# Antibody Fv variants against Drosophila LAMTOR3

The target is the Ragulator complex protein LAMTOR3 homolog of Drosophila melanogaster. The site comprises two strands, their connecting loop, neighboring helices and both ends of the chain.

Target: MSDDIKKYLDGLLQKVSGLYVIQITDRDGVPLLRVSQEKNVDFALMPSFIPTFTTACDQASKLGLGRNKTIISMYSNYQVVQMNKLPLILTFVGAENCNTGHILALEHQVDGYLEDIKQAVTEA

Starting Fv: VH: EVTLKESGPALVKPTQTLTLTCTFSGFSDSKNFLLAGWIRQPPGKALEWLANIYNGDWPVYNPSLKNRLTISKDTSKNQVVLTMTNMDPVDTATYYCARGGLTKLDVWGQGTMVTVSS VL: DIQMTQSPSSLSASVGDRVTITCLASEDIRNRLAWYQQKPGKAPKLLIYAADKLQSGVPSRFSGSGSGTDYTLTISSLQPEDFATYYCQQYRGYFWTFGGGTKVEIK

In silico complex, binder last:
Amino acid sequence: MSDDIKKYLDGLLQKVSGLYVIQITDRDGVPLLRVSQEKNVDFALMPSFIPTFTTACDQASKLGLGRNKTIISMYSNYQVVQMNKLPLILTFVGAENCNTGHILALEHQVDGYLEDIKQAVTEA
Amino acid sequence: EVTLKESGPALVKPTQTLTLTCTFSGFSDSKNFLLAGWIRQPPGKALEWLANIYNGDWPVYNPSLKNRLTISKDTSKNQVVLTMTNMDPVDTATYYCARGGLTKLDVWGQGTMVTVSS
Amino acid sequence: DIQMTQSPSSLSASVGDRVTITCLASEDIRNRLAWYQQKPGKAPKLLIYAADKLQSGVPSRFSGSGSGTDYTLTISSLQPEDFATYYCQQYRGYFWTFGGGTKVEIK
């Protein structure tokens, strides 16, 4: 099961030019699955990475617009798209000029594979 | 039932690099592949977590030891390997490998004693 | 990062006694806490996970409780086979930490 989803996610990396990383964690940043085609993006493995998103998501959810679903962070050399798929967090890291719309479209293609992972995390 | 066995040298000289291998036998369902880890225990002292490796070759290290540790997985051999550089007598301990899901280390090896001395 | 303070470091008790061991986390660990039993020369054995869930095959005299930063392992009626060292361990986040251990000895 985990080998199949890893192979599928590697395929998604190939579909989006400039996409470096797809990774899945729980809301506390506990690692579940990662695929990567660029070594220079190991900063996404940092312990503060996901808790920062969780805090930002919680604050953004206080605006009276409902629960925040996605945060897009544009940096000088990278863009980071983080999606709240509780109990999971999806994180995409790409080049600064990677097509954001293509990254956002990947959500649908990942959803079907997340259900088994969601079950395992919820039963924990 | 999954079982684990640690292997490696029982004696290491100071400054040398320790390499320990954990071999997994018997498979259960895919939940047992979420993580594998290493924990050590100096004689008469508390357990100390060293490192985990998650799916996708995602290593996580005890930050006090990060520059000395490398964990890797060889799925073709059902093995997890820990290396620890620049060994010192204070690193004398029993080293355990363990495996589990997100919340618990439910399968442990028997441990292997590693002594660091001249 | 998250420090675990386990108390007492040791205790003496008699068969049949109620034994209570506590762990304090330096920050909220959201019930991501496990308890282990270790006998001399043996690997640790998981007793409790998720703060209060009993691992399969563990006697019901063991129970866990607590939330936030304060957690407790209770042995309701101590048996001869329960003399061992007990460890708590947090797994809330990226880095794991164990408590210092509690040695339970015969009185």
């Amino acid at each position: 099961m985990s080998d199949d989803i890893k192979k599928y996610l590697d395929g998604l990396l190939q579909k989006v030019s400039g996409l470096y990383v797809i990774q899945i964690t729980d809301r506390d940043g506990v690692p579940l699955l990662r695929v990567s085609q660029e070594k220079n993006v190991d900063f996404a493995l940092m312990p503060s990475f996901i808790p920062t998103f969780t805090t930002a998501c919680d604050q953004a959810s206080k605006l009276g617009l409902g629960r925040n679903k996605t945060i897009i962070s544009m940096y000088s050399n990278y863009q980071v798209v983080q999606m709240n798929k509780l109990p999971l967090i999806l994180t995409f890291v790409g080049a600064e000029n990677c097509n954001t719309g293509h990254i956002l479209a990947l959500e649908h293609q990942v959803d079907g594979y997340l259900e088994d992972i969601k079950q395992a995390v919820t039963e924990a | 039932e999954v079982t684990l066995k640690e292997s490696g040298p029982a004696l290491v000289k100071p400054t040398q690099t320790l390499t320990l291998t954990c071999t997994f036998s018997g498979f259960s369902d895919s939940k047992n592949f979420l993580l594998a880890g290493w924990i050590r225990q100096p004689p008469g002292k508390a357990l100390e977590w060293l490192a985990n490796i998650y799916n996708g070759d995602w290593p996580v290290y005890n930050p006090s030891l990060k520059n000395r540790l490398t964990i890797s997985k060889d799925t073709s051999k059902n093995q997890v390997v820990l290396t620890m550089t620049n060994m010192d007598p204070v690193d004398t301990a029993t080293y355990y490998c363990a495996r589990g899901g997100l919340t618990k280390l439910d399968v442990w090896g028997q441990g292997t004693m590693v002594t660091v001395s001249s | 990062d998250i420090q675990m303070t386990q108390s007492p470091s040791s205790l003496s008790a008699s068969v049949g006694d109620r034994v209570t061991i506590t762990c304090l986390a330096s920050e909220d660990i959201r019930n991501r806490l496990a308890w282990y039993q270790q006998k001399p020369g043996k690997a640790p054995k998981l007793l409790i996970y998720a703060a209060d869930k009993l691992q399969s095959g563990v006697p019901s005299r063991f129970s866990g409780s607590g939330s936030g930063t304060d957690y407790t392992l209770t042995i309701s009626s101590l048996q001869p086979e329960d003399f061992a060292t007990y460890y708590c361990q947090q797994y809330r986040g990226y880095f794991w930490t164990f408590g210092g251990g509690t040695k339970v000895e015969i009185k």

All structures and binding outcomes here are computed predictions, not experimental measurements. H: and L: mark the binder's heavy and light chains, each numbered sequentially; unprefixed residues are the target's. Each variant is ranked against the best design so far, and substitutions carry forward only where stated.

## The loop at Asp28 and its surroundings

Round 1 puts leucine in place of H:Asp29, H:Thr103 and L:Arg92, and histidine in place of L:Phe95. Predicted binding is much weaker. Previously H:Thr103 met Ala124, L:Phe95 met Pro47 and L:Arg92 formed a salt bridge with Asp28. The variant cannot be placed reliably, so its contacts are unknown.

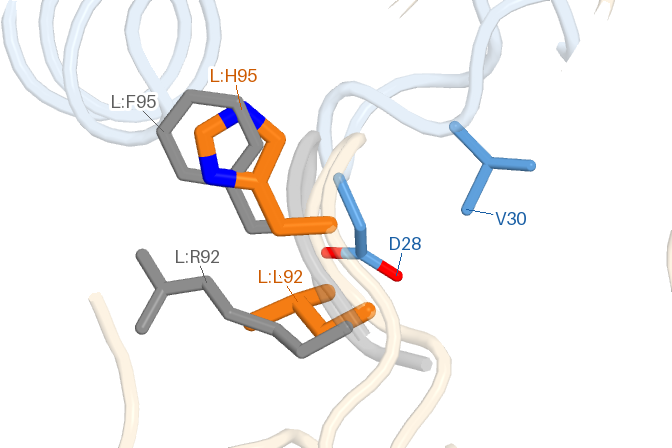
Leucine in place of L:Arg92 and histidine in place of L:Phe95 near Asp28 and Val30, with the old binder overlaid on the new pose (old side chains gray, new orange, target blue). These views use one predicted model apiece and draw its polar contacts as dashes; the text counts only contacts that most of the models share.

Round 2 has isoleucine in place of H:Asn55, valine in place of H:Leu102, phenylalanine in place of L:Arg92 and histidine in place of L:Phe95. The predicted effect is negative. Shortening H:Leu102 might loosen its packing against Leu32 and Val121, but the new pose is uncertain.

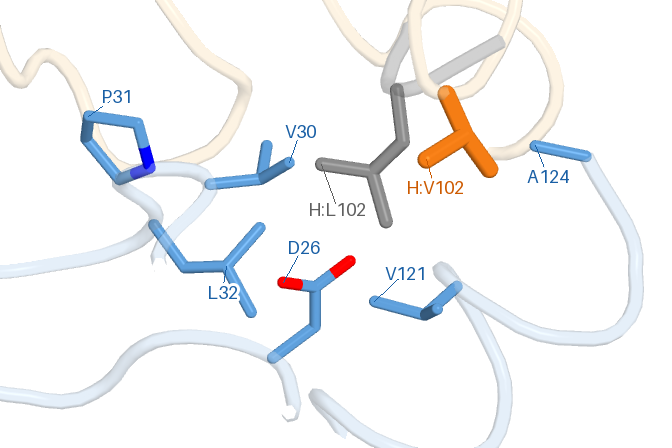
Valine in place of H:Leu102, with Leu32 and Val121.

Round 3 combines serine in place of H:Asn32, leucine in place of H:Asn55 and H:Thr103, and alanine in place of H:Gly56. It is predicted to bind worse. H:Leu55 and H:Ala56 both settle against Leu33, while L:Tyr94 loses its hydrogen bond to the Leu45 backbone. Contacts are mostly gained and explain the decline poorly.

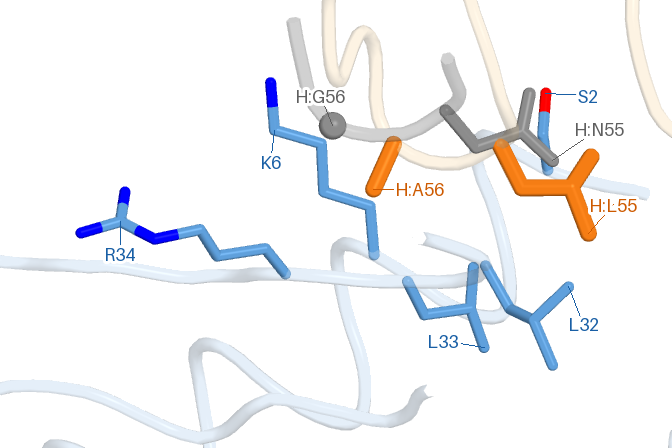
Leucine in place of H:Asn55 and alanine in place of H:Gly56, with Ser2, Lys6 and Leu33.

Round 4 introduces leucine in place of H:Asn55 and L:Arg92, isoleucine in place of H:Thr103 and tyrosine in place of L:Arg30. This is computed to be highly unfavorable. Both arginines that paired with Asp28 are gone, a possible reason why no dependable pose emerges.

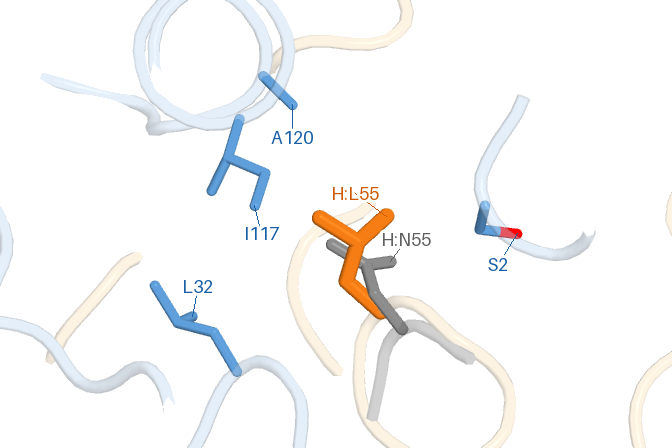
Leucine in place of H:Asn55, with Ser2 and Leu32, old binder overlaid.

In round 5, with aspartate in place of H:Leu102 and tryptophan in place of L:Arg30, predicted binding is far weaker. The pose is unresolved. Putting a carboxylate by nonpolar Leu32 and Val121 could be costly, as could losing a salt bridge to Asp28.

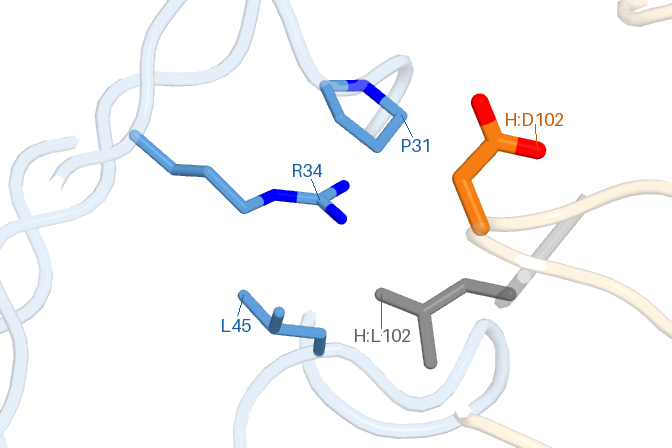
Aspartate in place of H:Leu102, with Pro31, Arg34 and Leu45, old binder overlaid.

Round 6 tests only leucine in place of L:Arg92, in CDR-L3. The Fv is predicted to bind much worse. This substitution alone removes a salt bridge and leaves the pose in doubt, suggesting that a branched aliphatic side chain partners Asp28 poorly.

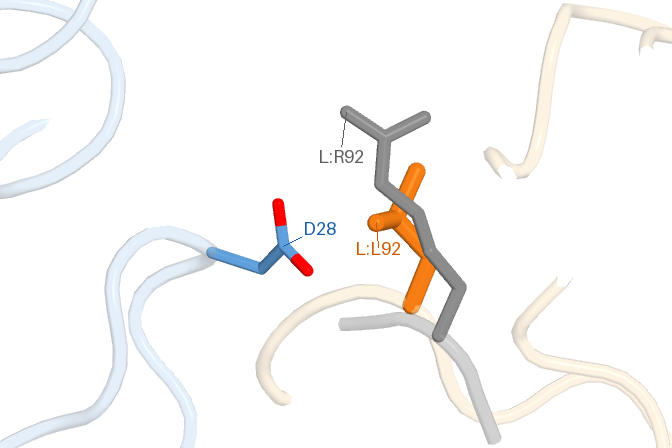
Leucine in place of L:Arg92, with Asp28.

## The strands and the chain ends

Round 7 sets leucine in place of both H:Asn55 and H:Thr103. Predicted binding is stronger, and both carry forward. Where asparagine only grazed the target, H:Leu55 in CDR-H2 rests against Ser2 and Leu33. H:Leu103 in CDR-H3 keeps the Ala124 contact, and H:Leu102 gains Ala120. Burial of more nonpolar surface probably helps. Round 3 included this pair, so its decline points to H:Ser32, H:Ala56 or both.

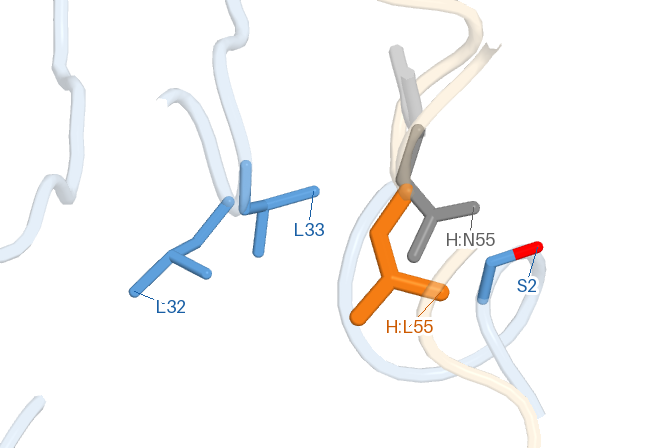
Leucine in place of H:Asn55, with Ser2, Leu32 and Leu33.

Round 8 brings leucine in place of H:Asp29 and H:Phe33, and phenylalanine in place of H:Lys104 and L:Arg92. The predicted effect is positive, and all four are kept. Formerly unengaged positions now reach the target: H:Leu29 hydrogen-bonds through its backbone to Ser2, H:Leu33 meets Asp116 and H:Phe104 meets Ala124. L:Phe92 gives up the salt bridge but still lies against Asp28. Its broad ring may preserve packing that leucine cannot, or the other substitutions may offset a loss.

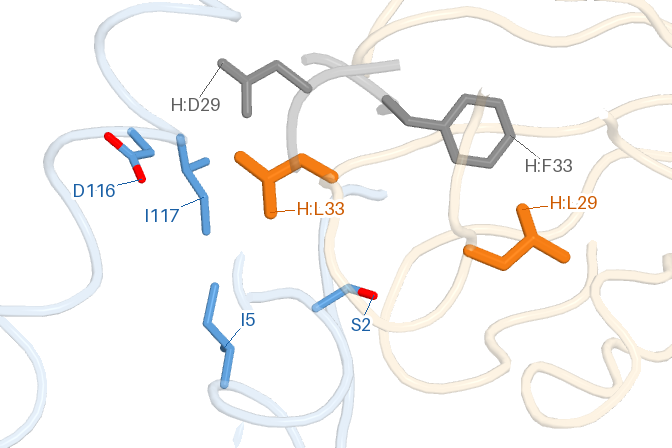
Leucine in place of H:Phe33 and H:Asp29, with Ser2 and Asp116.

## Around Pro31 and the terminal helices

Round 9 has histidine in place of H:Asn32, leucine in place of H:Trp58 and L:Tyr94, and tryptophan in place of L:Ala50. Predicted binding is much weaker. H:Trp58 spanned Gln23, Thr25, Pro31, Leu33, Arg34 and Leu45, while L:Tyr94 covered Pro31 and Pro47. Leucines probably cannot fill that space, though the new arrangement is uncertain.

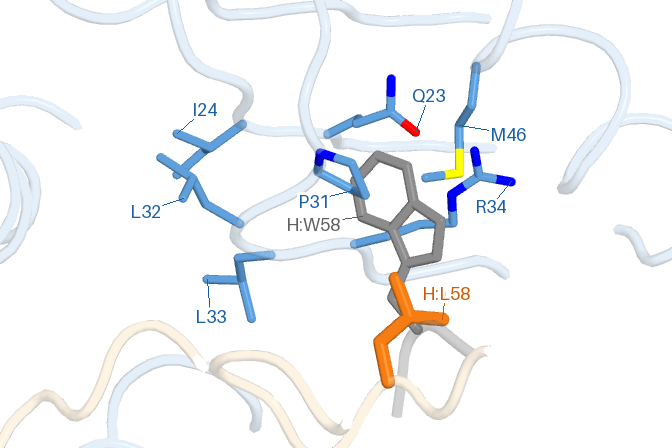
Leucine in place of H:Trp58, with Gln23, Pro31, Leu33 and Arg34.

Round 10, with serine in place of H:Asn32 and glycine in place of H:Leu33, is computed to be unfavorable. H:Ser32 touches Met1, but the Asp116 contact disappears, along with CDR-H1 backbone hydrogen bonds to Met1, Ser2 and Asp3. The loop may be less well held against the target's N-terminus.

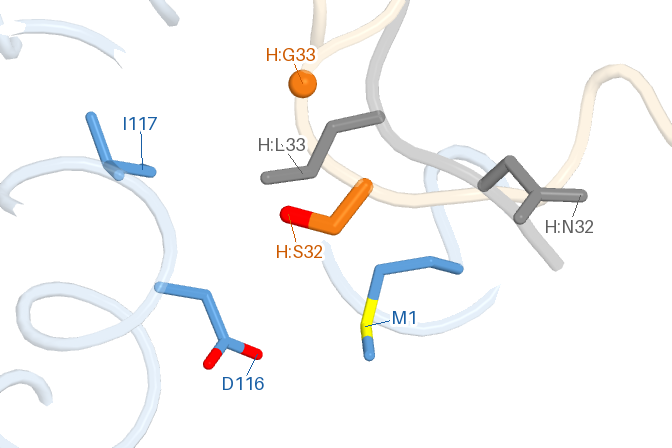
Serine in place of H:Asn32 and glycine in place of H:Leu33, with Met1 and Asp116, old binder overlaid.

Round 11 puts leucine in place of H:Tyr54 and L:Tyr91. The predicted effect is strongly negative. H:Tyr54 lay against Pro31 and Leu32, whereas L:Tyr91 only brushed Val30 and Ala124. The heavy-chain ring seems the likelier loss, but neither substitution is tested alone and the pose is unreliable.

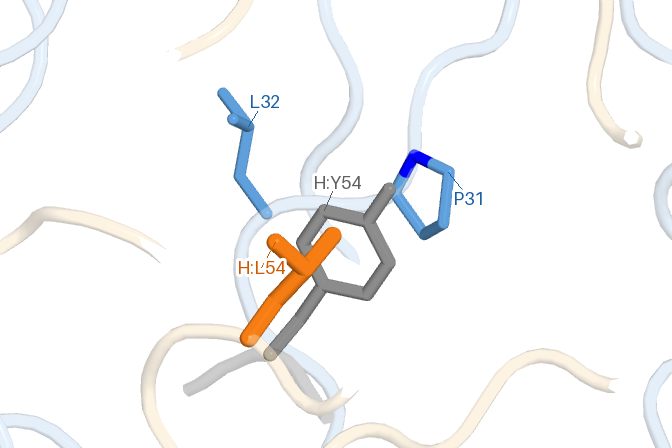
Leucine in place of H:Tyr54, with Pro31 and Leu32.

Round 12 combines serine in place of H:Asn32, isoleucine in place of H:Leu33, threonine in place of H:Pro59 and alanine in place of H:Val60. It is predicted to bind far worse, with no well-defined placement. The first two positions contacted Ser2 and Asp116; the others had little contact but might support neighboring H:Trp58.

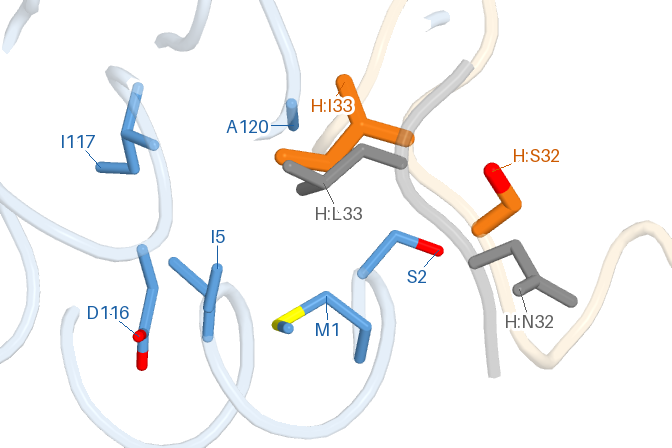
Isoleucine in place of H:Leu33 and serine in place of H:Asn32, with Ser2 and Asp116.

In round 13, isoleucine in place of H:Leu35 leaves predicted binding about the same. The leucine had no steady contact and its isomer merely skims Pro31. Added packing elsewhere may balance lost hydrogen bonds to the target's N-terminus.

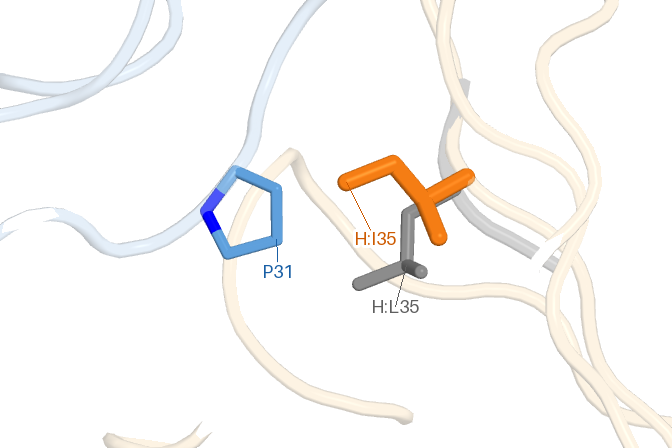
Isoleucine in place of H:Leu35, with Pro31.

Round 14 restores aspartate in place of H:Leu29 and phenylalanine in place of H:Leu33, with valine in place of H:Leu102 and isoleucine in place of H:Leu103. The predicted effect is roughly neutral. H:Val102 packs less, H:Ile103 trades Val121 for Val30, and several hydrogen bonds to the target's N-terminus vanish. A new salt bridge from H:Lys31 to Asp116 may compensate.

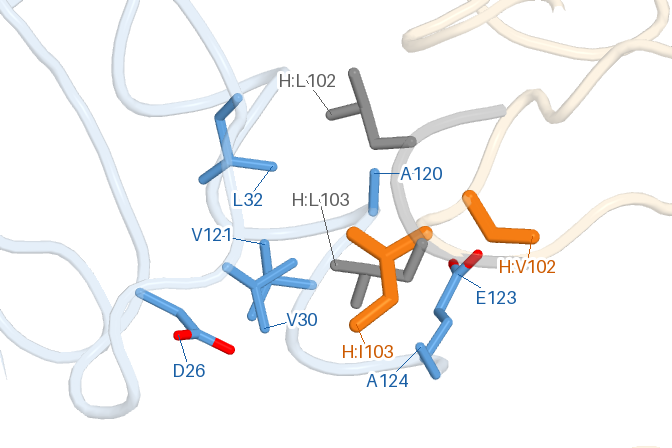
Isoleucine in place of H:Leu103 and valine in place of H:Leu102, with Val30, Ala120 and Ala124.

## The margins at Ser2, Lys6 and Ala124

Round 15 tests phenylalanine in place of H:Leu34, in CDR-H1. Predicted binding is much stronger, and the substitution is kept. Leucine made no steady contact, and the ring only brushes Ser2, so direct contact does not explain the gain. H:Leu102 shifts from Leu32 to Val121 and L:Arg30 packs against Asp28, hinting that the larger side chain reseats the loops.

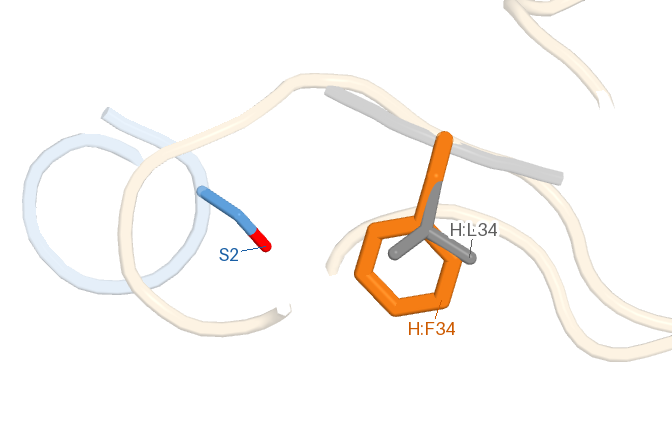
Phenylalanine in place of H:Leu34, with Ser2.

Round 16 pairs alanine in place of H:Gly56 with tyrosine in place of L:Arg30. This is computed to be very unfavorable. Tyrosine still touches Asp28 but cannot form the salt bridge. Alanine engages Lys6 and the Arg34 backbone, which glycine only grazed, while H:Leu55 loses a backbone hydrogen bond to Leu32. Either substitution could be responsible.

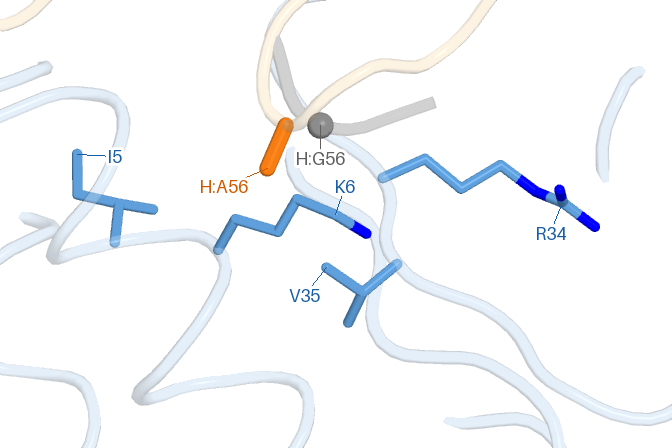
Alanine in place of H:Gly56, with Lys6 and Arg34.

With leucine in place of H:Phe34 and aspartate in place of H:Gly56, the round 17 variant is predicted to bind much worse. Its pose is doubtful. Reversing round 15 could suffice, so the cost of aspartate where glycine approached Lys6 and Arg34 is unknown.

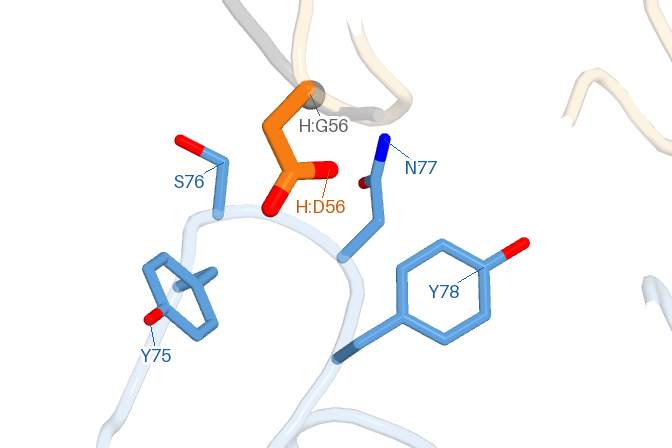
Aspartate in place of H:Gly56, with Tyr75 through Tyr78, old binder overlaid.

Round 18 has serine in place of the framework residue L:Tyr49. Predicted binding is essentially unchanged. Packing against Ala124 is lost while L:Lys53 gains a hydrogen bond to that residue's backbone, so the ring appears dispensable.

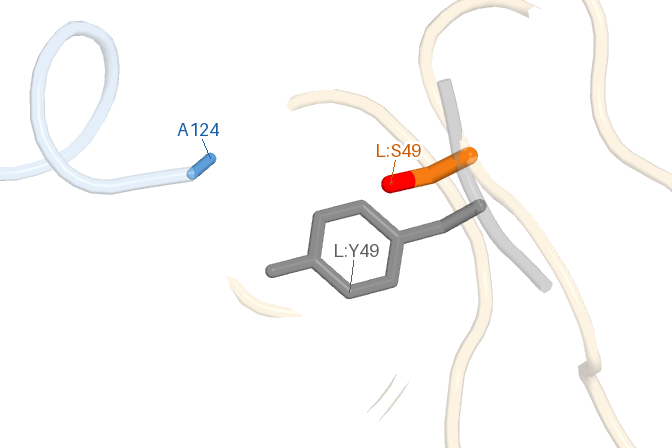
Serine in place of L:Tyr49, with Ala124.

Round 19 introduces serine in place of H:Asn32 and L:Phe92, isoleucine in place of H:Leu33 and alanine in place of H:Gly56. The predicted effect is sharply negative. H:Leu33 had packed against Met1 and L:Phe92 against Asp28. Serine may be too small to replace the ring, but without a trustworthy pose the cause stays open.

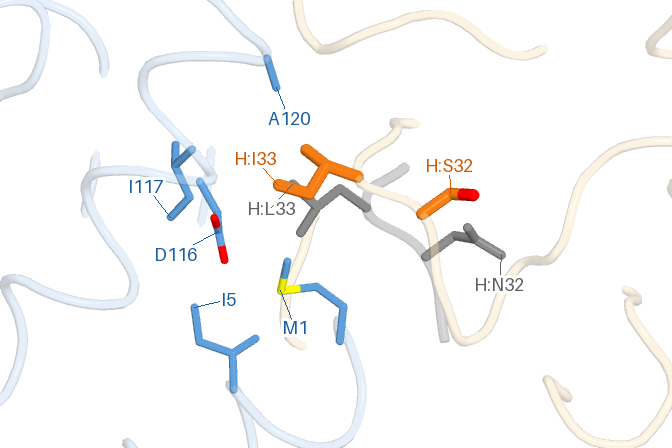
Isoleucine in place of H:Leu33 and serine in place of H:Asn32, with Met1 and Asp116.

## The whole interface

The best design overall comes from round 15 and includes the substitutions of rounds 7 and 8. It is predicted to bind far better than the start, with a confidently modelled interface.

Final Fv: VH: EVTLKESGPALVKPTQTLTLTCTFSGFSLSKNLFLAGWIRQPPGKALEWLANIYLGDWPVYNPSLKNRLTISKDTSKNQVVLTMTNMDPVDTATYYCARGGLLFLDVWGQGTMVTVSS VL: DIQMTQSPSSLSASVGDRVTITCLASEDIRNRLAWYQQKPGKAPKLLIYAADKLQSGVPSRFSGSGSGTDYTLTISSLQPEDFATYYCQQYFGYFWTFGGGTKVEIK

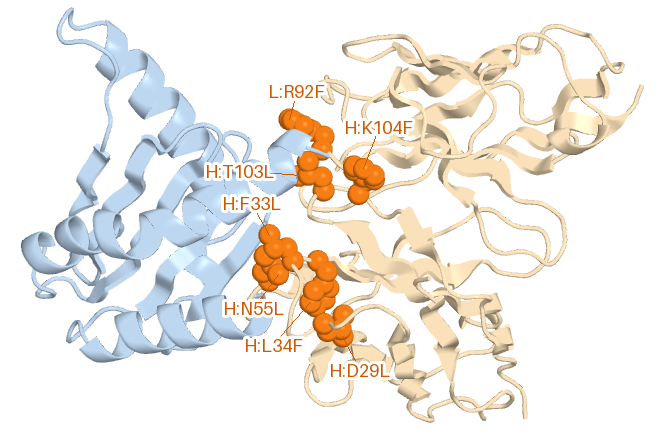
The final complex, target pale blue and binder pale orange, with side chains that differ from the start as orange spheres.

The predictions favor aromatic side chains around Pro31, supplied by H:Tyr54, H:Trp58 and L:Tyr94. They also favor nonpolar packing, with H:Leu55 on Leu33 and with H:Leu102, H:Leu103 and H:Phe104 along Ile117, Ala120, Val121 and Ala124. CDR-H1 holds the target's N-terminus largely through backbone hydrogen bonds, and H:Phe34 gives the only gain traced to a single substitution, probably indirectly. The acidic loop suits L:Arg30 and L:Arg32, which both pair with Asp28, the latter also with Asp26; position L:92 accommodates arginine or, alongside the other round 8 substitutions, phenylalanine.

The clearest thing to avoid is leucine at L:92. On evidence from combined substitutions only, the predictions also disfavor leucine in place of the aromatics around Pro31, aspartate at H:102, and replacement of L:Arg30, L:Phe95, H:Asn32 or H:Gly56.